# Nanobody design against an archaeal nucleotidyltransferase domain-containing protein

Target sequence: MSKRKTSTISIKQMLEEIKTRLVSTFDPKKIILFGSYAWGDPREASDLDLYIIMKSADPPHRRTVKVVDILWDLLEEQDMDILVVTPEELETQLHKGDPFVKEIIERGEILYERDNE

Starting nanobody, numbered sequentially along the chain: QVQLVESGGGSVQAGGSLRLSCAASGRTDDLFPTAWFRQAPGKERENVAVIGVLDGRTYYAESVKGRFTISRDNAKNTVYLQMNSLKPEDTAVYYCAAAGQDPYSPYRNKFKFYWGQGTQVTVSS

Predicted starting complex, target first:
Amino acid sequence: MSKRKTSTISIKQMLEEIKTRLVSTFDPKKIILFGSYAWGDPREASDLDLYIIMKSADPPHRRTVKVVDILWDLLEEQDMDILVVTPEELETQLHKGDPFVKEIIERGEILYERDNE
Amino acid sequence: QVQLVESGGGSVQAGGSLRLSCAASGRTDDLFPTAWFRQAPGKERENVAVIGVLDGRTYYAESVKGRFTISRDNAKNTVYLQMNSLKPEDTAVYYCAAAGQDPYSPYRNKFKFYWGQGTQVTVSS
Repeated sequence: MSKRKTSTISIKQMLEEIKTRLVSTFDPKKIILFGSYAWGDPREASDLDLYIIMKSADPPHRRTVKVVDILWDLLEEQDMDILVVTPEELETQLHKGDPFVKEIIERGEILYERDNE
Repeated sequence: QVQLVESGGGSVQAGGSLRLSCAASGRTDDLFPTAWFRQAPGKERENVAVIGVLDGRTYYAESVKGRFTISRDNAKNTVYLQMNSLKPEDTAVYYCAAAGQDPYSPYRNKFKFYWGQGTQVTVSS
């Protein structure tokens, strides 16, 4: 039986904390918020949907595990949908015309973008 | 859905030891960051210890540092909390918790925080 915990931070504060941790740990190229918090009508149970673009030699699931490892305590207050792609994978998906990736790029809210190459 | 089951709680005299276990069951094969929390009557729940995934790093609350040890047995998918030199102030319900994948997500990219049911630890003076 799990115990409910009272939320201590707002979604805006949580997004700033997420950004700070991801940037300091992984040096990502871009972090995009998508889904209901970016373009929809979020409800209390809505996930935070995050699309993270970063260089990595890891396979996709391993990248995601590494991200969860630094965000685990925030997951106590907020469920998350976490996608981690490399710039090369993003380019491939865009060339294929993947409608899910296209929607994220076109409608998503950029939380962070690294300056220049 | 991932299920966490604590065991090993009980009553012990001050200065004694207990080992808590948190067994994970469910549909995920990935390692999870796993934590122990405790809640004493009338107090807010507090994080006692964490064991991470990347390098097995550990965190301990100052109140338990040097007395408690968190560890993981990957073969058994189990996390332990070894509690030594117990004090009456350690009396609480102890919960294990983990961040992990939702096994019913079609993309297996959704992550949730899972709680165990809790196990009582009582330390008598």

All structures and binding outcomes here are computational estimates, and none has been measured.

1. The first mutant is G52→L in the binder's CDR2, where glycine only grazes target D69. Predicted engagement of the target intensifies. The leucine lightly touches target D69 and W72, and binder A99 gains contact with target L75. A larger side chain probably fills spare room beside the target helix. This mutant becomes the template, the best design so far and the base for further swaps.

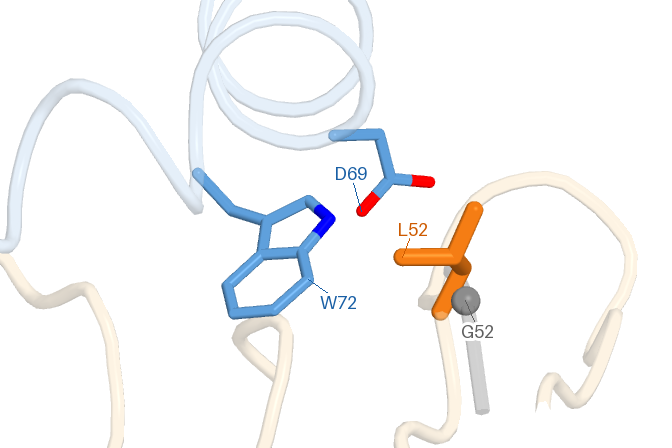
G52→L beside target D69 and W72, with the old side chain in gray, the new one in orange and target residues in blue. Only one of the repeated predictions is pictured each time, with dashes for its possible hydrogen bonds; the text follows the consensus of the predictions, so the two can differ.

2. L52→A comes with V53→T. The leucine brushes target D69 and W72, while the valine rests against target V65 and hydrogen-bonds to D69 through its backbone. Of the two, template and mutant, the better predicted binder is the template, which stays. The threonine keeps the valine's contacts and adds a hydrogen bond to target D69, but the alanine no longer reaches W72. Lost bulk at binder position 52 may outweigh the new bond, though neither swap is tested alone.

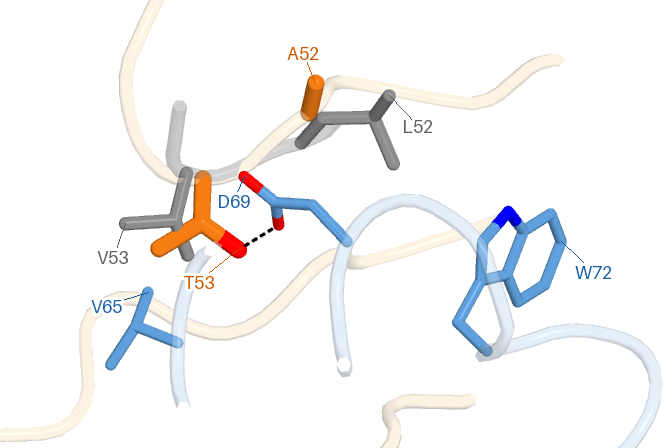
V53→T and L52→A with target V65, D69 and W72.

3. K112→R and F113→M alter CDR3, where the lysine lies against target D79 and the phenylalanine against target W72, L75 and E76. The way I see it, the pair is a predicted gain for binding. Both new residues keep the same partners. Binder Y95 and W115 pick up target M1, while binder A99 loses target W72 and L75. Flexible methionine may fit the helix better, or arginine may suit the acidic loop, but the contacts do not settle it. Both swaps enter the template.

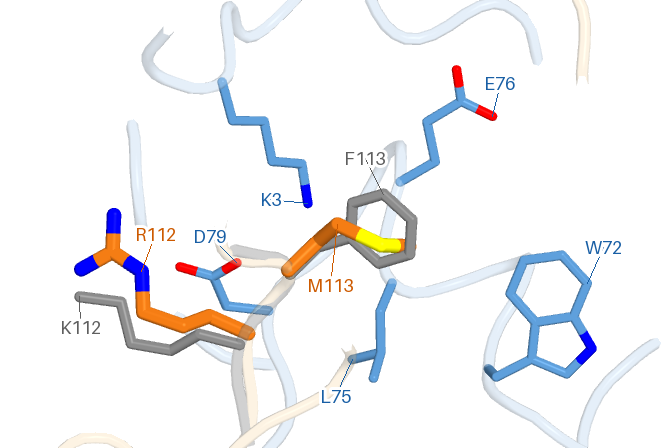
F113→M and K112→R with target K3, W72, L75, E76 and D79.

4. L31→I changes a CDR1 residue that skims target V65, and L52→K replaces the leucine now resting on target W72. Together they leave predicted binding about unchanged, so the template is kept. The isoleucine has no lasting contact. The lysine lies along target D69 and W72 and hydrogen-bonds to the D69 backbone, while binder L54 loses its own bond to that residue. Lysine's long hydrocarbon stem plausibly stands in for leucine.

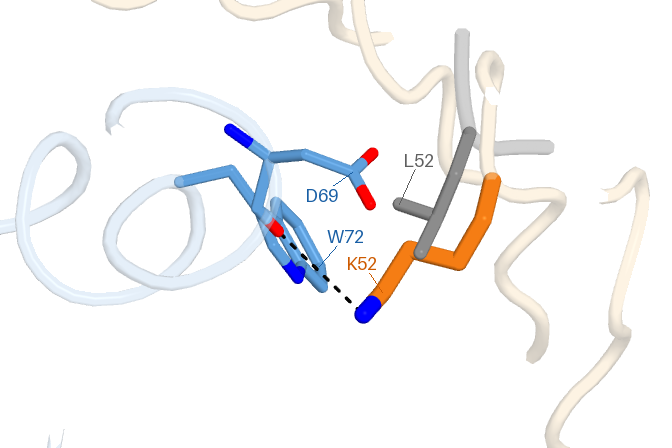
L52→K with target D69 and W72.

5. This mutant combines V53→I, L54→I and F111→D. Binder V53 and L54 touch target V65 and K66 respectively, and both backbones bond to target D69. Binder F111 nestles among target T64, V68, L75 and I82 and pairs its backbone with that of target M80. The model says the swaps greatly weaken the interface, and none is kept. No reliable bound arrangement emerges, so new contacts cannot be read. Putting a charge in a largely hydrophobic pocket is the likeliest cause, although the isoleucines may contribute.

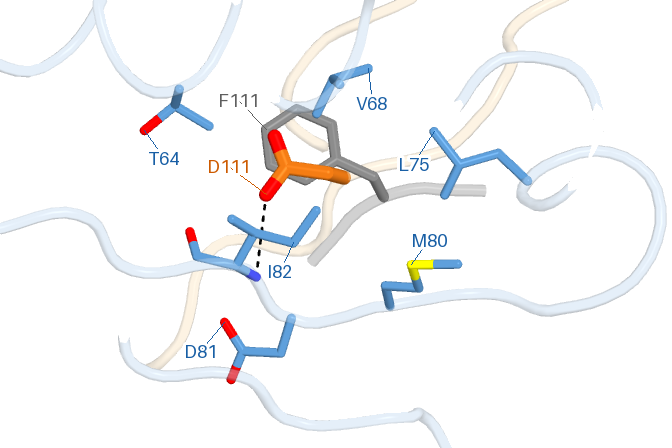
F111→D with target T64, V68, L75, M80, D81 and I82.

6. N109→A trims a CDR3 asparagine that hydrogen-bonds to target D81, touches L83 and pairs backbone to backbone with I82 on the same strand. Following the swap, the complex is predicted to be about equally stable, and the template keeps its asparagine. Alanine retains only the backbone bond, while binder R108 gains contact with target D81. The main chain seems to do the essential work here.

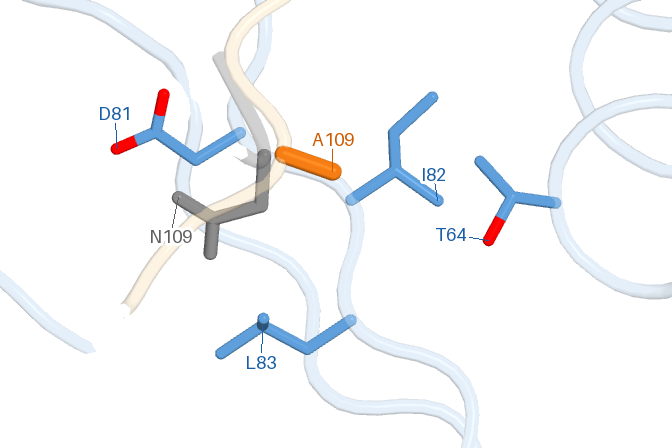
N109→A with target T64, D81, I82 and L83.

7. A35→H enlarges a small CDR1 residue that sits against target W72. Predicted engagement of the target wanes sharply, and the swap is dropped. Histidine still touches target W72 and hydrogen-bonds to E76, but binder P33 loses target W72 and binder R45 loses its salt bridge to target E76. The ring probably crowds a close fit around the tryptophan, and new polar contacts elsewhere do not make up for it.

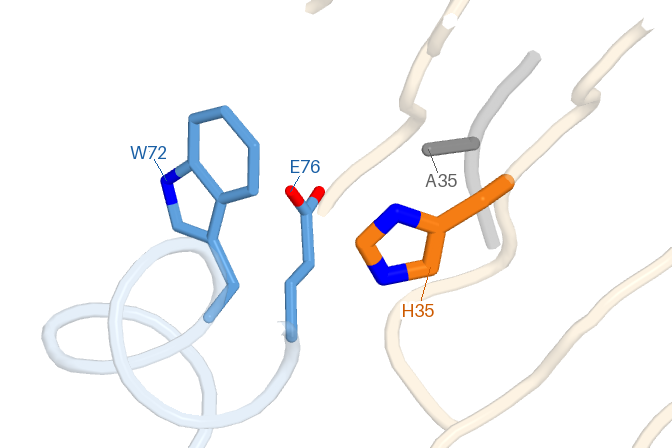
A35→H with target W72 and E76.

8. P33→N is paired with N109→A. The CDR1 proline lies across target V68, D69 and W72, and binder N109 meets target D81, I82 and L83. Between template and mutant, the template is expected to bind better, and it stays. Binder N33 hydrogen-bonds to target D69 but gives up V68, and the backbones of binder V53 and L54 both lose their bonds to target D69. Since N109→A alone changes little, the proline swap is the likely cause, perhaps because asparagine competes with CDR2 for the aspartate.

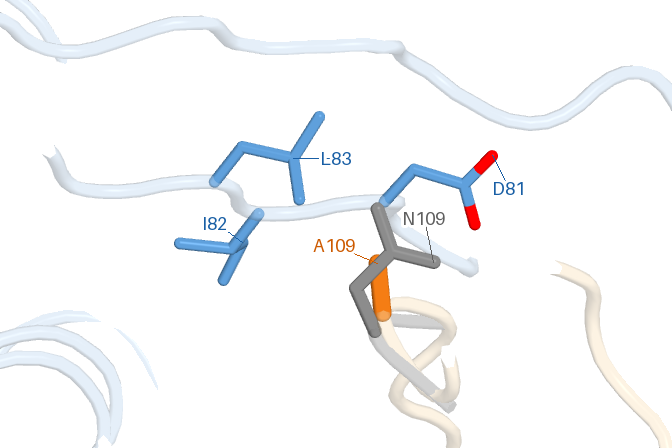
N109→A with target D81, I82 and L83.

9. L52→H, A99→M and R112→G come together. The leucine contacts target W72, the CDR3 alanine just reaches target V68 and L75, and the arginine lies against target D79. I read the prediction as a large loss for binding, so the template is unchanged. The model cannot place this mutant with any certainty. Methionine may overfill a tight space, histidine may suit the helix poorly, and glycine removes a charged side chain, but these effects cannot be separated.

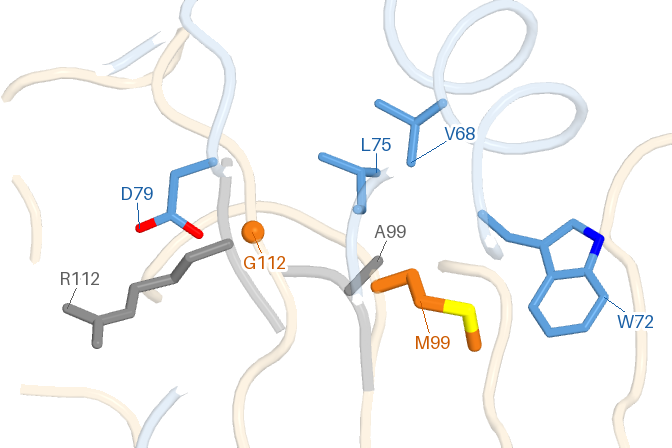
A99→M and R112→G with target V68, W72, L75 and D79.

10. L31→I returns, this time with L54→A. Binder L31 grazes target V65, while binder L54 leans on target K66 and bonds to D69 through its backbone. The pair strengthens predicted binding to the target. Alanine keeps the backbone bond, and isoleucine again has no stable partner. Binder L52 gains contact with target D69, as does binder A99 with target W72. A smaller residue at position 54 may let CDR2 settle closer, although that swap is not isolated. Both join the template.

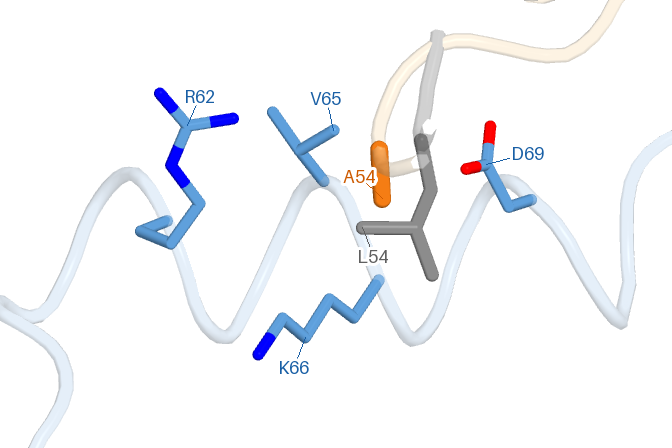
L54→A with target R62, V65, K66 and D69.

11. V53→G removes a side chain that touches target V65, at a position whose backbone bonds to target D69. The model says the interface stays about as strong, and the template keeps valine. The backbone bond survives, binder F32 gains contact with target V65 and V68, and binder L52 and A99 lose target W72. The bond appears to matter more than the side chain, whose role a neighbour may take over.

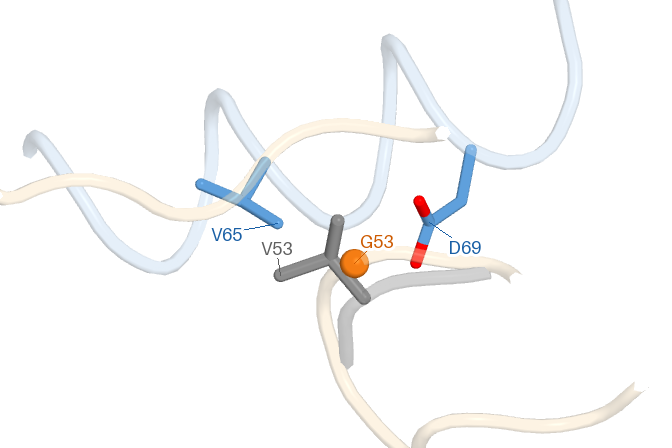
V53→G with target V65 and D69.

12. F32→Y adds a hydroxyl to a CDR1 ring that has no consistent target contact in the template. Following the swap, the modelled complex is about as stable as before. Tyrosine finds no partner either, which probably explains the lack of effect. The template stays as it is.

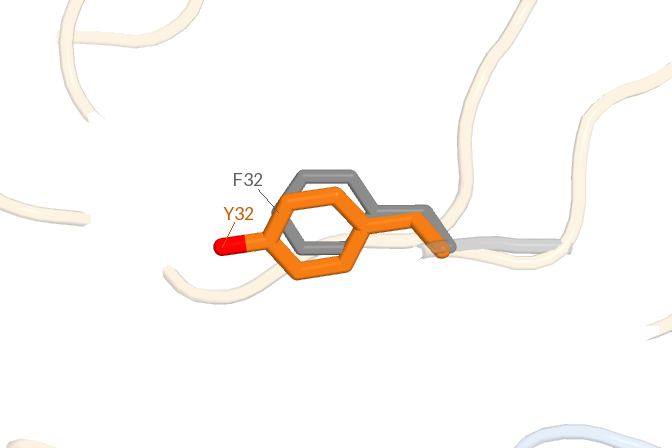
F32→Y, with no target residue near enough to be drawn.

13. D30→G and F32→Y in CDR1 are combined with D102→L in CDR3. Binder D30 brushes target H61, and the other two have no regular partner. Predicted engagement of the target by this mutant intensifies. Of the new residues only tyrosine reaches the target, lightly, at V65 and V68. Elsewhere, binder Y107 meets target F100, and binder R108 and R112 form salt bridges with target D49 and D79 respectively. F32→Y alone changes little, so shedding two negative charges against an acidic site, or reshaping the loops, is a plausible reason. All three enter the template.

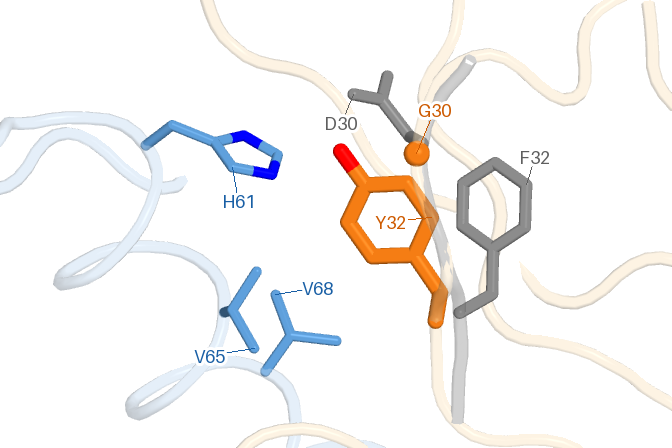
F32→Y and D30→G with target H61, V65 and V68.

14. K110→T shortens a CDR3 lysine that touches target D47 and D81 and forms a salt bridge with the former. Of template and mutant, neither is clearly the better predicted binder, so lysine stays. Threonine hydrogen-bonds to target D47, suggesting that a neutral donor can serve here in place of a charge.

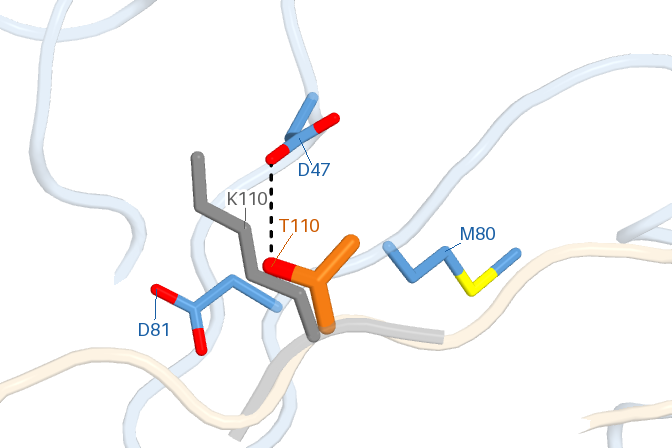
K110→T with target D47, M80 and D81.

15. L52→F and M113→H replace the leucine beside target D69 and the methionine against target W72, L75 and E76. As I see it, the pair is a large predicted loss for binding, and neither swap is kept. Phenylalanine touches target D69 and W72. Histidine keeps the methionine's partners and bonds to the target W72 backbone, while binder R112 loses its salt bridge to target D79. These contacts hardly explain so large a drop. A polar ring may be costly at position 113, or a rigid one too bulky at 52.

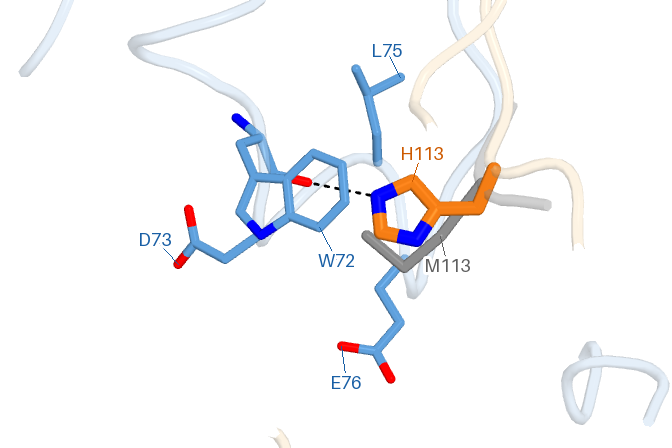
M113→H with target W72, D73, L75 and E76.

The best design overall is mutant 13, which carries D30→G, L31→I, F32→Y, G52→L, L54→A, D102→L, K112→R and F113→M. It is predicted to bind far better than the starting nanobody, and its interface is modelled with confidence.

Final sequence: QVQLVESGGGSVQAGGSLRLSCAASGRTDGIYPTAWFRQAPGKERENVAVILVADGRTYYAESVKGRFTISRDNAKNTVYLQMNSLKPEDTAVYYCAAAGQLPYSPYRNKFRMYWGQGTQVTVSS

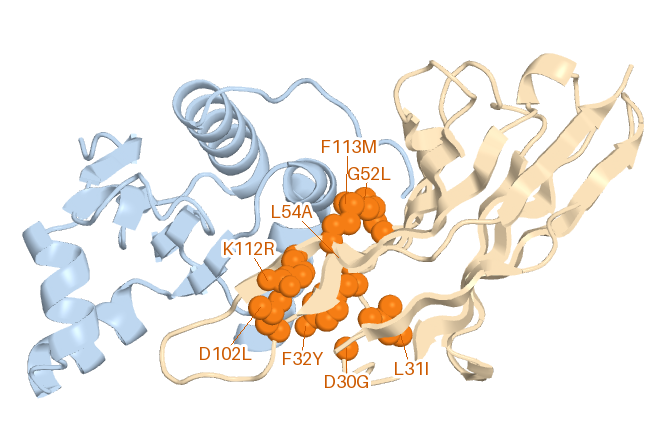
The whole final complex, with the target in pale blue, the binder in pale orange and side chains that differ from the start as orange spheres.

The predictions favor a binder that gives close nonpolar cover to the target helix around V68, W72 and L75. On the binder, that means proline at 33, a small residue at 35, phenylalanine at 111 and a hydrophobic side chain such as methionine at 113. Position 52 appears to want a long, flexible side chain, such as leucine or lysine.

They also favor backbone hydrogen bonds from binder positions 53 and 54 to target D69, and from 109 and 111 to target I82 and M80. Small side chains suffice at 53, 54 and 109. The target's acidic D47, D49, D79 and D81 are well matched by binder R108, K110 and R112, although threonine also serves at 110, and fewer acidic residues in the binder's loops may help.

The clearest thing to avoid is bulk at binder position 35, followed by replacing P33. Combined swaps also cast suspicion on a charge at 111, a large residue at 99, rings at 52 and histidine at 113. An extra hydrogen bond is not enough reason for a swap, since several mutants gain one and are still predicted to bind less well.